A single aspartate stood out at this site on the transcriptional regulator MntR, the only acidic residue in a largely hydrophobic patch. Against that patch lay a 64-residue minibinder with two helices. All the structures and binding outcomes here were computer predictions, and none was measured.

The target sequence: MDRLGQSLEDYLEAIYLISKERKVVRITEIADRLGVKKPSVVAAVKKLKDLGLVEQERYGYIELTDEGKVVAHEIYSRHLTLFRFFRDVLGVDARVANQDACMMEHYLSEETLTKLKRFVERLLEGGE

The starting binder: MSPKVRKELREEARVAFAIMWQAATNQAIKLIKAGTPKSLKRAKEMIEMRDRPAAKKTELIKAL

Co-folded model of the target and the binder:
């Protein structure tokens, strides 16, 4: 599957994380989490709907489709791998490690991320 | 940890740093070529983020 653009991946990941914390996902919550204005969120949600990754309910609540959940999980998995590398292996402060992971997660190949994940696991968890 | 595992971990670390450095550099170059004030600011942020893990590379490999 071809990757989404960086901006849409950030929106989809935000929707995913909010959905794990709350029963419904609202435009305002996405805007607050990403530090963007509501019209930007509306435009991004429309693009995600066009791609089949989210649906918008009668009351404006946003839900991930099955495909949307798979894509969002992959994006979040990339974030976690990078975050653990930066924070736990390199000792980068958690706030900075999160920022660095957010920036980098869009630009590494699946092969690279798989190898990085295994490296981090071997170093921190004693390997398999 | 066995000497074989240590050697493998050092090589994996070198590869991980190189790939992350190159990916961030490639993205920064694209932003510089775009040439707008916004894209140039983003490029600077990308380079700063690239350099942070690179500065820790030698120390990590020595610890392995």
């Amino acid at each position: 599957m071809d990757r989404l653009g960086q901006s849409l991946e950030d929106y989809l990941e935000a929707i995913y994380l909010i959905s794990k914390e709350r029963k419904v996902v609202r435009i305002t919550e996405i805007a607050d989490r990403l530090g963007v204005k509501k019209p930007s969120v509306v435009a991004a949600v429309k693009k995600l709907k066009d791609l089949g990754l989210v649906e918008q309910e009668r009351y404006g609540y946003i839900e991930l489709t099955d495909e949307g959940k798979v894509v969002a999980h992959e994006i979040y998995s990339r974030h976690l791998t990078l975050f653990r590398f930066f924070r736990d292996v390199l000792g980068v402060d958690a706030r900075v490690a999160n920022q660095d992971a957010c920036m980098m997660e869009h630009y590494l190949s699946e092969e690279t991320l798989t190898k990085l994940k295994r490296f981090v696991e071997r170093l921190l968890e004693g390997g398999e | 940890m066995s000497p074989k595992v240590r050697k493998e971990l050092r090589e994996e670390a070198r590869v991980a740093f190189a790939i992350m450095w190159q990916a961030a550099t490639n993205q920064a170059i694209k932003l510089i070529k775009a040439g707008t004030p916004k894209s140039l600011k983003r490029a600077k942020e990308m380079i700063e983020m690239r350099d942070r893990p690179a500065a820790k590379k030698t120390e990590l490999i020595k610890a392995l």

Residues numbered up to 64 belonged to the binder, and all higher ones, including that aspartate, Asp100, to the target. Each variant was compared with its parent, the best design up to that point.

## Position 12

The first edit was glutamate 12 to glutamine. In helix 1, Glu12 had rested on Phe119 and formed a salt bridge with Arg122. This variant was predicted to bind more weakly than the parent. It could not be placed reliably on the target. Glutamine keeps the shape but drops the charge, so the salt bridge probably mattered.

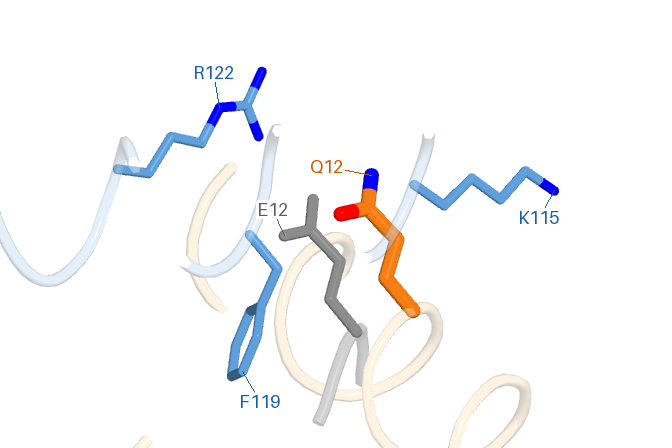
Glutamate 12 to glutamine near Lys115, Phe119 and Arg122, with the old side chain gray, the new one orange and target residues blue. Here and below, any dashes link polar atoms that lie close in one sampled model; a bond that most other predictions lack is treated as absent in the text.

## Positions 9 and 23

Next came leucine 9 to valine with alanine 23 to tryptophan, both in helix 1. Leu9 had lain against Phe119 and Arg122, while Ala23 only grazed Met104, Tyr107 and Leu108. In simulations of the complex, the variant was predicted to bind far less favorably. No dependable arrangement emerged. Valine may have been too short, tryptophan too bulky, or both.

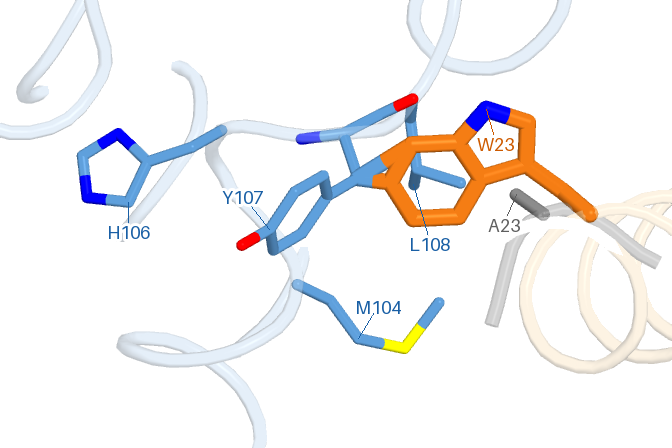
Alanine 23 to tryptophan beside Met104, His106, Tyr107 and Leu108.

## Positions 17 and 20

Phenylalanine 17 to leucine was paired with methionine 20 to alanine. From the middle of helix 1, Phe17 had contacted Phe85 and Leu90, and Met20 had reached Phe85, Phe86 and Leu108. Put simply, the binder was expected to stick much less tightly. Its position became uncertain, and shrinking two central side chains plausibly left the hydrophobic patch underfilled.

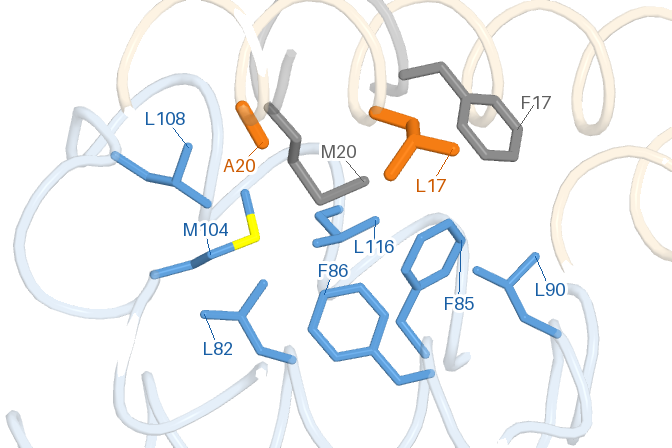
Phenylalanine 17 to leucine and methionine 20 to alanine, facing Phe85, Phe86, Leu90 and Leu108.

## Position 56

In helix 2, the edit was lysine 56 to tyrosine. Lys56 had leaned on Leu90 and Val92. Once tyrosine was introduced, the modelled interaction weakened sharply. There was no trustworthy complex to inspect, but a stiff ring may have fitted poorly where a flexible chain had lain.

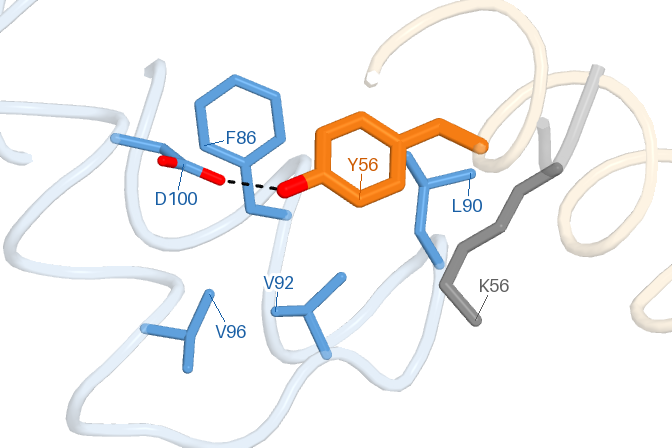
Lysine 56 to tyrosine near Leu90 and Val92.

## Positions 9 and 52

Leucine 9 to lysine came with arginine 52 to glutamate. Leu9 had touched Phe119 and Arg122, and Arg52, in helix 2, had contacted Val92 and Val96 and formed a salt bridge with Asp100. Predicted affinity was severely compromised, and the binding geometry was left unresolved. Either edit could have brought like charges together, lysine with Arg122 or glutamate with Asp100.

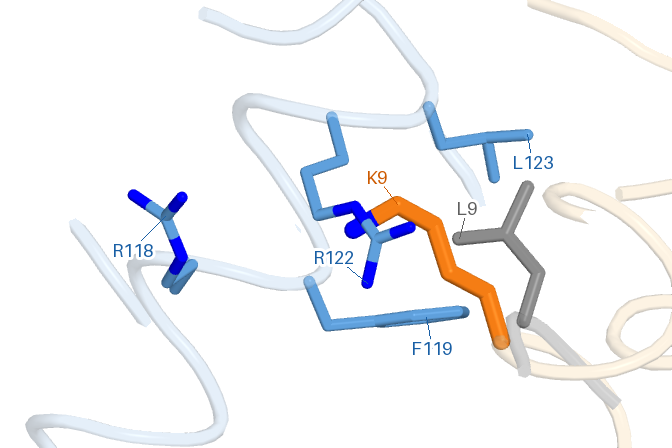
Leucine 9 to lysine near Phe119 and Arg122, with the variant laid onto the parent's pose.

## Position 53

Then came proline 53 to leucine, in helix 2, where Pro53 had sat against Phe86. The prediction was that this helped binding, and the variant became the parent. Leu53 still met Phe86, while Leu60 gained Leu90 and Arg52 lost Val96. Those small shifts explained little, though replacing proline restores a backbone hydrogen bond donor and may have steadied the helix.

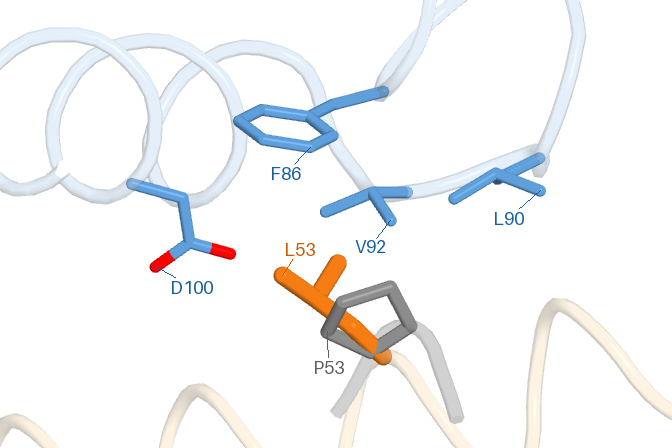
Proline 53 to leucine beside Phe86, Leu90, Val92 and Asp100.

## Positions 20 and 46

Methionine 20 to phenylalanine was combined with methionine 46 to tyrosine. Met20 had touched Phe85, Phe86 and Leu108, and Met46, in helix 2, had touched Met103 and Tyr107. This binder was computed to bind more strongly, so both edits were carried forward. Phe20 nestled against Phe86 and Met104. Tyr46 contacted Met103, Met104 and Tyr107 and hydrogen-bonded to the Met103 backbone. Firmer aromatic packing, the new bond or both could have contributed.

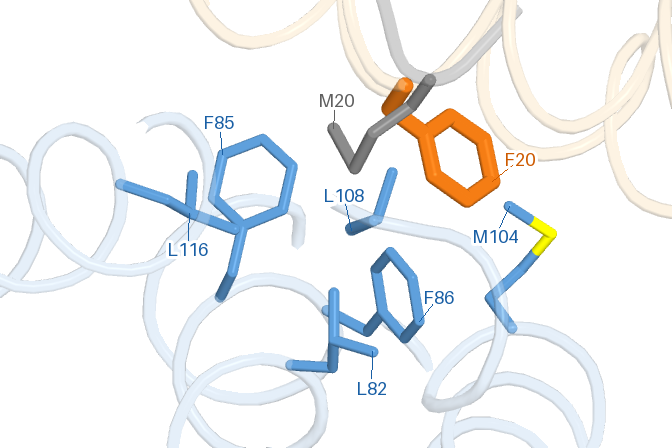
Methionine 20 to phenylalanine amid Phe85, Phe86, Met104 and Leu108.

## Positions 9 and 53

Leucine 9 to phenylalanine went with leucine 53 to isoleucine. In this parent, Leu9 touched Arg122 and Leu123, and Leu53 touched Phe86, Leu90 and Asp100. The complex was predicted to be far less favorable. Phe9 added Phe119, but Ile53 lost Asp100, and Glu8 lost its salt bridge with Arg122. The larger ring may have displaced helix 1, or isoleucine's branching may have strained helix 2.

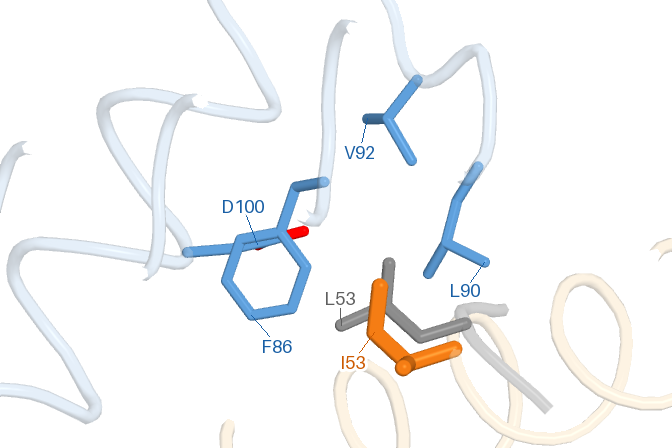
Leucine 53 to isoleucine near Phe86, Leu90 and Asp100.

## Positions 12 and 52

Glutamate 12 to tyrosine accompanied arginine 52 to asparagine. Glu12 had contacted Phe119 and paired with Arg122, while Arg52 had paired with Asp100. In short, the predicted grip loosened greatly. No convincing placement was found. Removing two salt bridges was the likely cause, though their shares could not be separated.

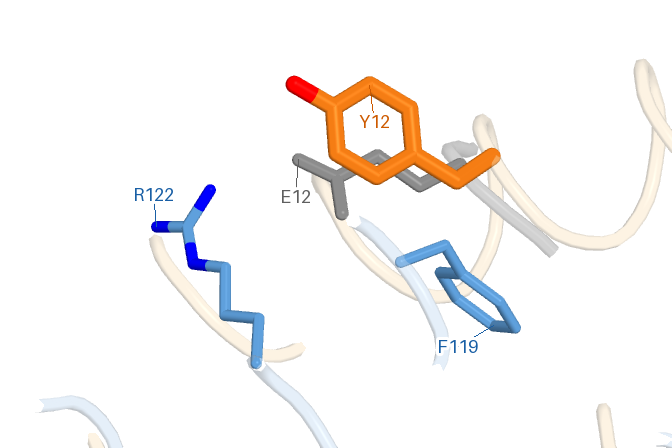
Glutamate 12 to tyrosine beside Phe119 and Arg122.

## Position 60

Late in helix 2, the edit was leucine 60 to histidine. Leu60 had covered Val89 and Leu90. With histidine in place, the computed interaction weakened greatly. His60 hydrogen-bonded to the Leu90 backbone and touched Leu90 and Gly91, but left Val89, while Lys57 picked up Leu90. A polar bond apparently could not repay the lost hydrophobic fit.

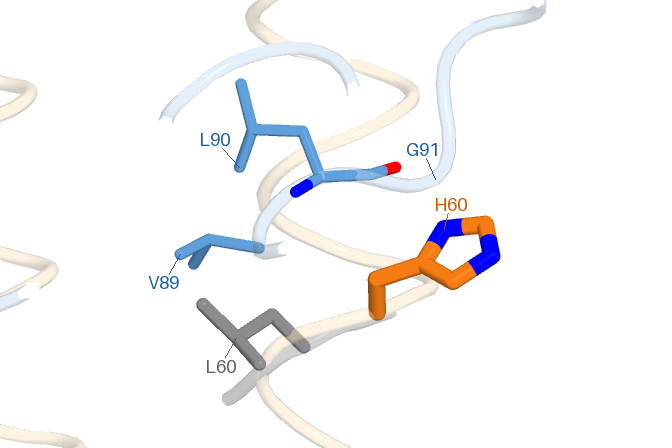
Leucine 60 to histidine near Val89, Leu90 and Gly91.

## Position 23

Alanine 23 to valine changed a residue that had just brushed Met104, Tyr107 and Leu108. Predicted affinity improved, and this variant became the parent. Val23 settled against Met104 and Tyr107, and Phe20 gained Leu82, Phe85 and Leu116, although Ala24 and Tyr46 lost Met104 and Leu9 lost Leu123. Valine seemed to fill a small gap, one that the earlier tryptophan may have overfilled.

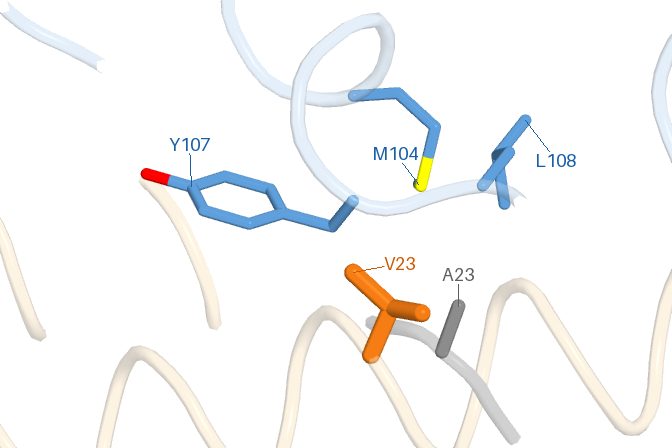
Alanine 23 to valine facing Met104, Tyr107 and Leu108.

## Positions 13 and 64

Alanine 13 to glutamate was joined by leucine 64 to isoleucine. Ala13, in helix 1, had sat against Phe119, and the terminal Leu64 had skimmed Phe119 and Leu123. The pair was predicted to hurt binding badly. Glu13 hardly reached Phe119, and Ile64 made no lasting contact. Leu60 also lost Phe119, and Lys56 lost a hydrogen bond to the Leu90 backbone. A charge beside the Phe119 ring was a plausible but unproven culprit.

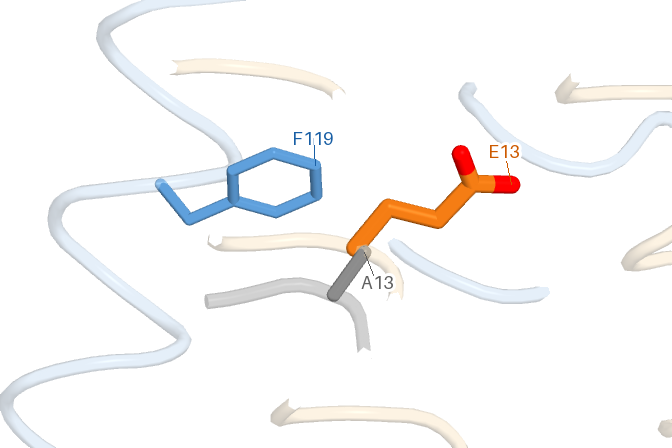
Alanine 13 to glutamate beside Phe119.

## Positions 9 and 60

Leucine 9 to glutamine was tried with leucine 60 to methionine. Leu9 had touched Phe119 and Arg122, and Leu60 had touched Val89, Leu90 and Phe119. This binder was expected to bind far more weakly. Gln9 met only Leu123, and Met60 kept only Val89 and Leu90. Phe17 lost Phe85 and Leu90, and Glu8 lost its salt bridge. Both edited positions had let go of Phe119, which perhaps unseated helix 1.

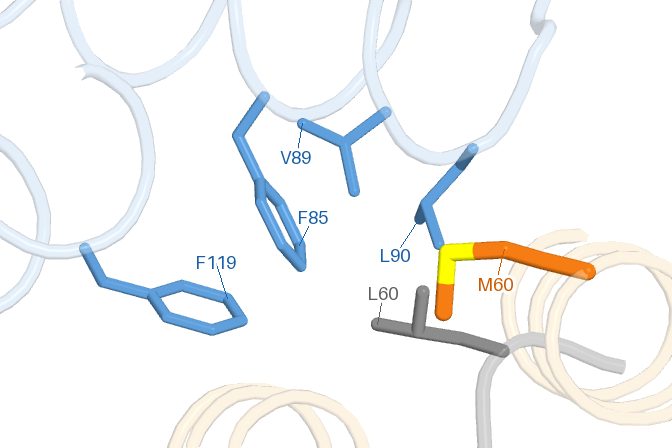
Leucine 60 to methionine near Phe85, Val89, Leu90 and Phe119.

## Position 49

In helix 2, methionine 49 to histidine replaced a side chain lying across Asp100, Met103 and Met104. The variant was predicted to bind less favorably than the parent. Yet His49 kept those neighbors, added Phe86 and hydrogen-bonded to Asp100. The contacts did not explain the loss, though burying a polar ring may have cost more than the bond returned.

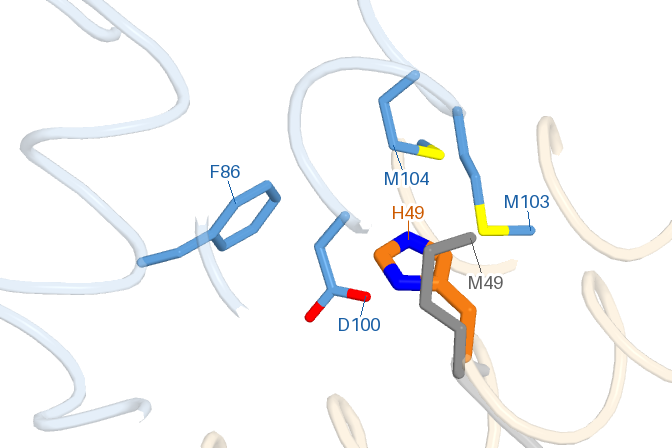
Methionine 49 to histidine amid Phe86, Asp100, Met103 and Met104.

## Positions 20 and 46

Phenylalanine 20 to methionine and tyrosine 46 to methionine restored two starting residues. Phe20 had contacted Leu82, Phe85, Phe86, Met104 and Leu116, and Tyr46 had hydrogen-bonded to the Met103 backbone. The binder was predicted to hold less tightly. Met20 gained Leu108 but lost Leu82 and Leu116, and Met46 touched Met103 without the bond. This again supported the aromatic pair without singling out either member.

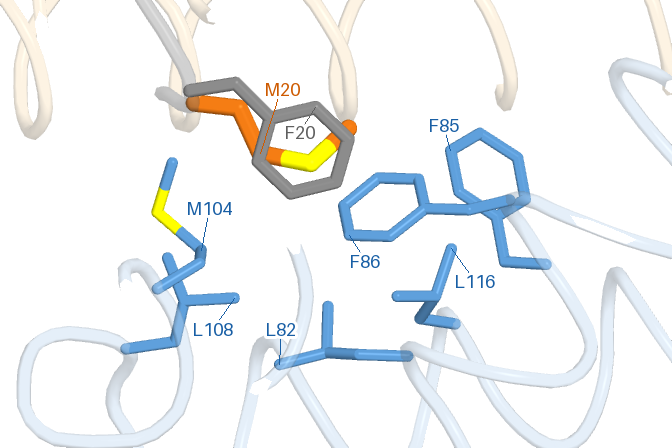
Phenylalanine 20 to methionine among Leu82, Phe85, Phe86, Met104, Leu108 and Leu116.

## Positions 8 and 19

In helix 1, glutamate 8 to arginine came with isoleucine 19 to glutamate. Glu8 had formed a salt bridge with Arg122, and Ile19 had rested on Thr112. Once both were introduced, the modelled interaction strengthened, and they were kept. Glu19 lay against Leu108 and Ser109 and hydrogen-bonded to Ser109, its backbone and Thr112. Ala16 gained Leu116, while Glu12 lost Phe119. Arg8 sat near the like-charged Arg122, so the new hydrogen bonds were the likelier benefit, though neither edit was tested alone.

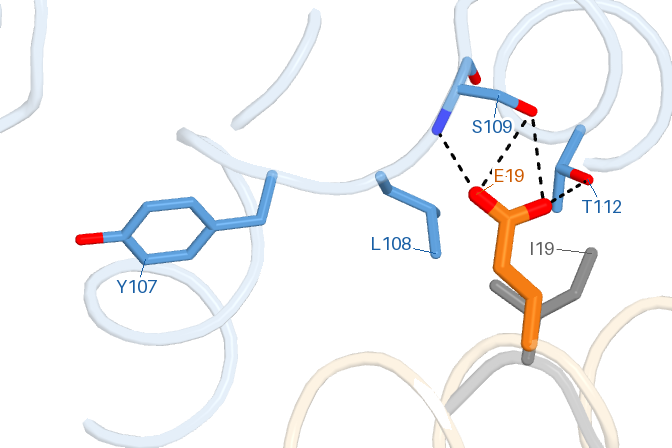
Isoleucine 19 to glutamate beside Tyr107, Leu108, Ser109 and Thr112.

## What the predictions favored

That last variant was the best overall, with a confidently modelled interface and far better predicted binding than the start.

Its sequence: MSPKVRKRLREEARVAFAEFWQVATNQAIKLIKAGTPKSLKRAKEYIEMRDRLAAKKTELIKAL

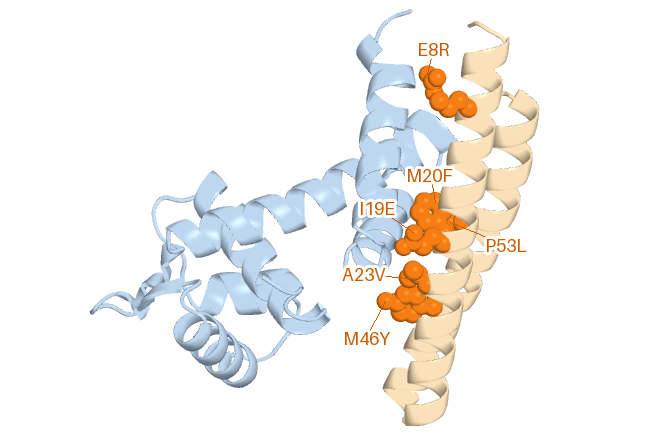
The whole final complex, with the target pale blue, the binder pale orange and side chains that differ from the start as orange spheres.

The predictions favored a hydrophobic center, with Phe17 and Phe20 over the patch around the target's Phe85 and Phe86, leucine rather than proline at 53, and a compact valine at 23. They favored methionine at 49 and leucine at 60, with Leu9 and a small Ala13 against Phe119.

Around that center, they favored Glu19 bonding to Ser109 and Thr112, Tyr46 and Lys56 bonding to the target's backbone, and Arg52 pairing with Asp100. Glutamate was preferred at 12, although its salt bridge was not evident in the final model, and Arg8 was at least tolerated. Several of these preferences rested only on paired edits.

They argued against shrinking the central side chains, putting bulky rings at 23 or 56, and facing Asp100 with a negative charge. They also disfavored polar replacements at hydrophobic contacts such as 49 and 60, even when these brought a new hydrogen bond.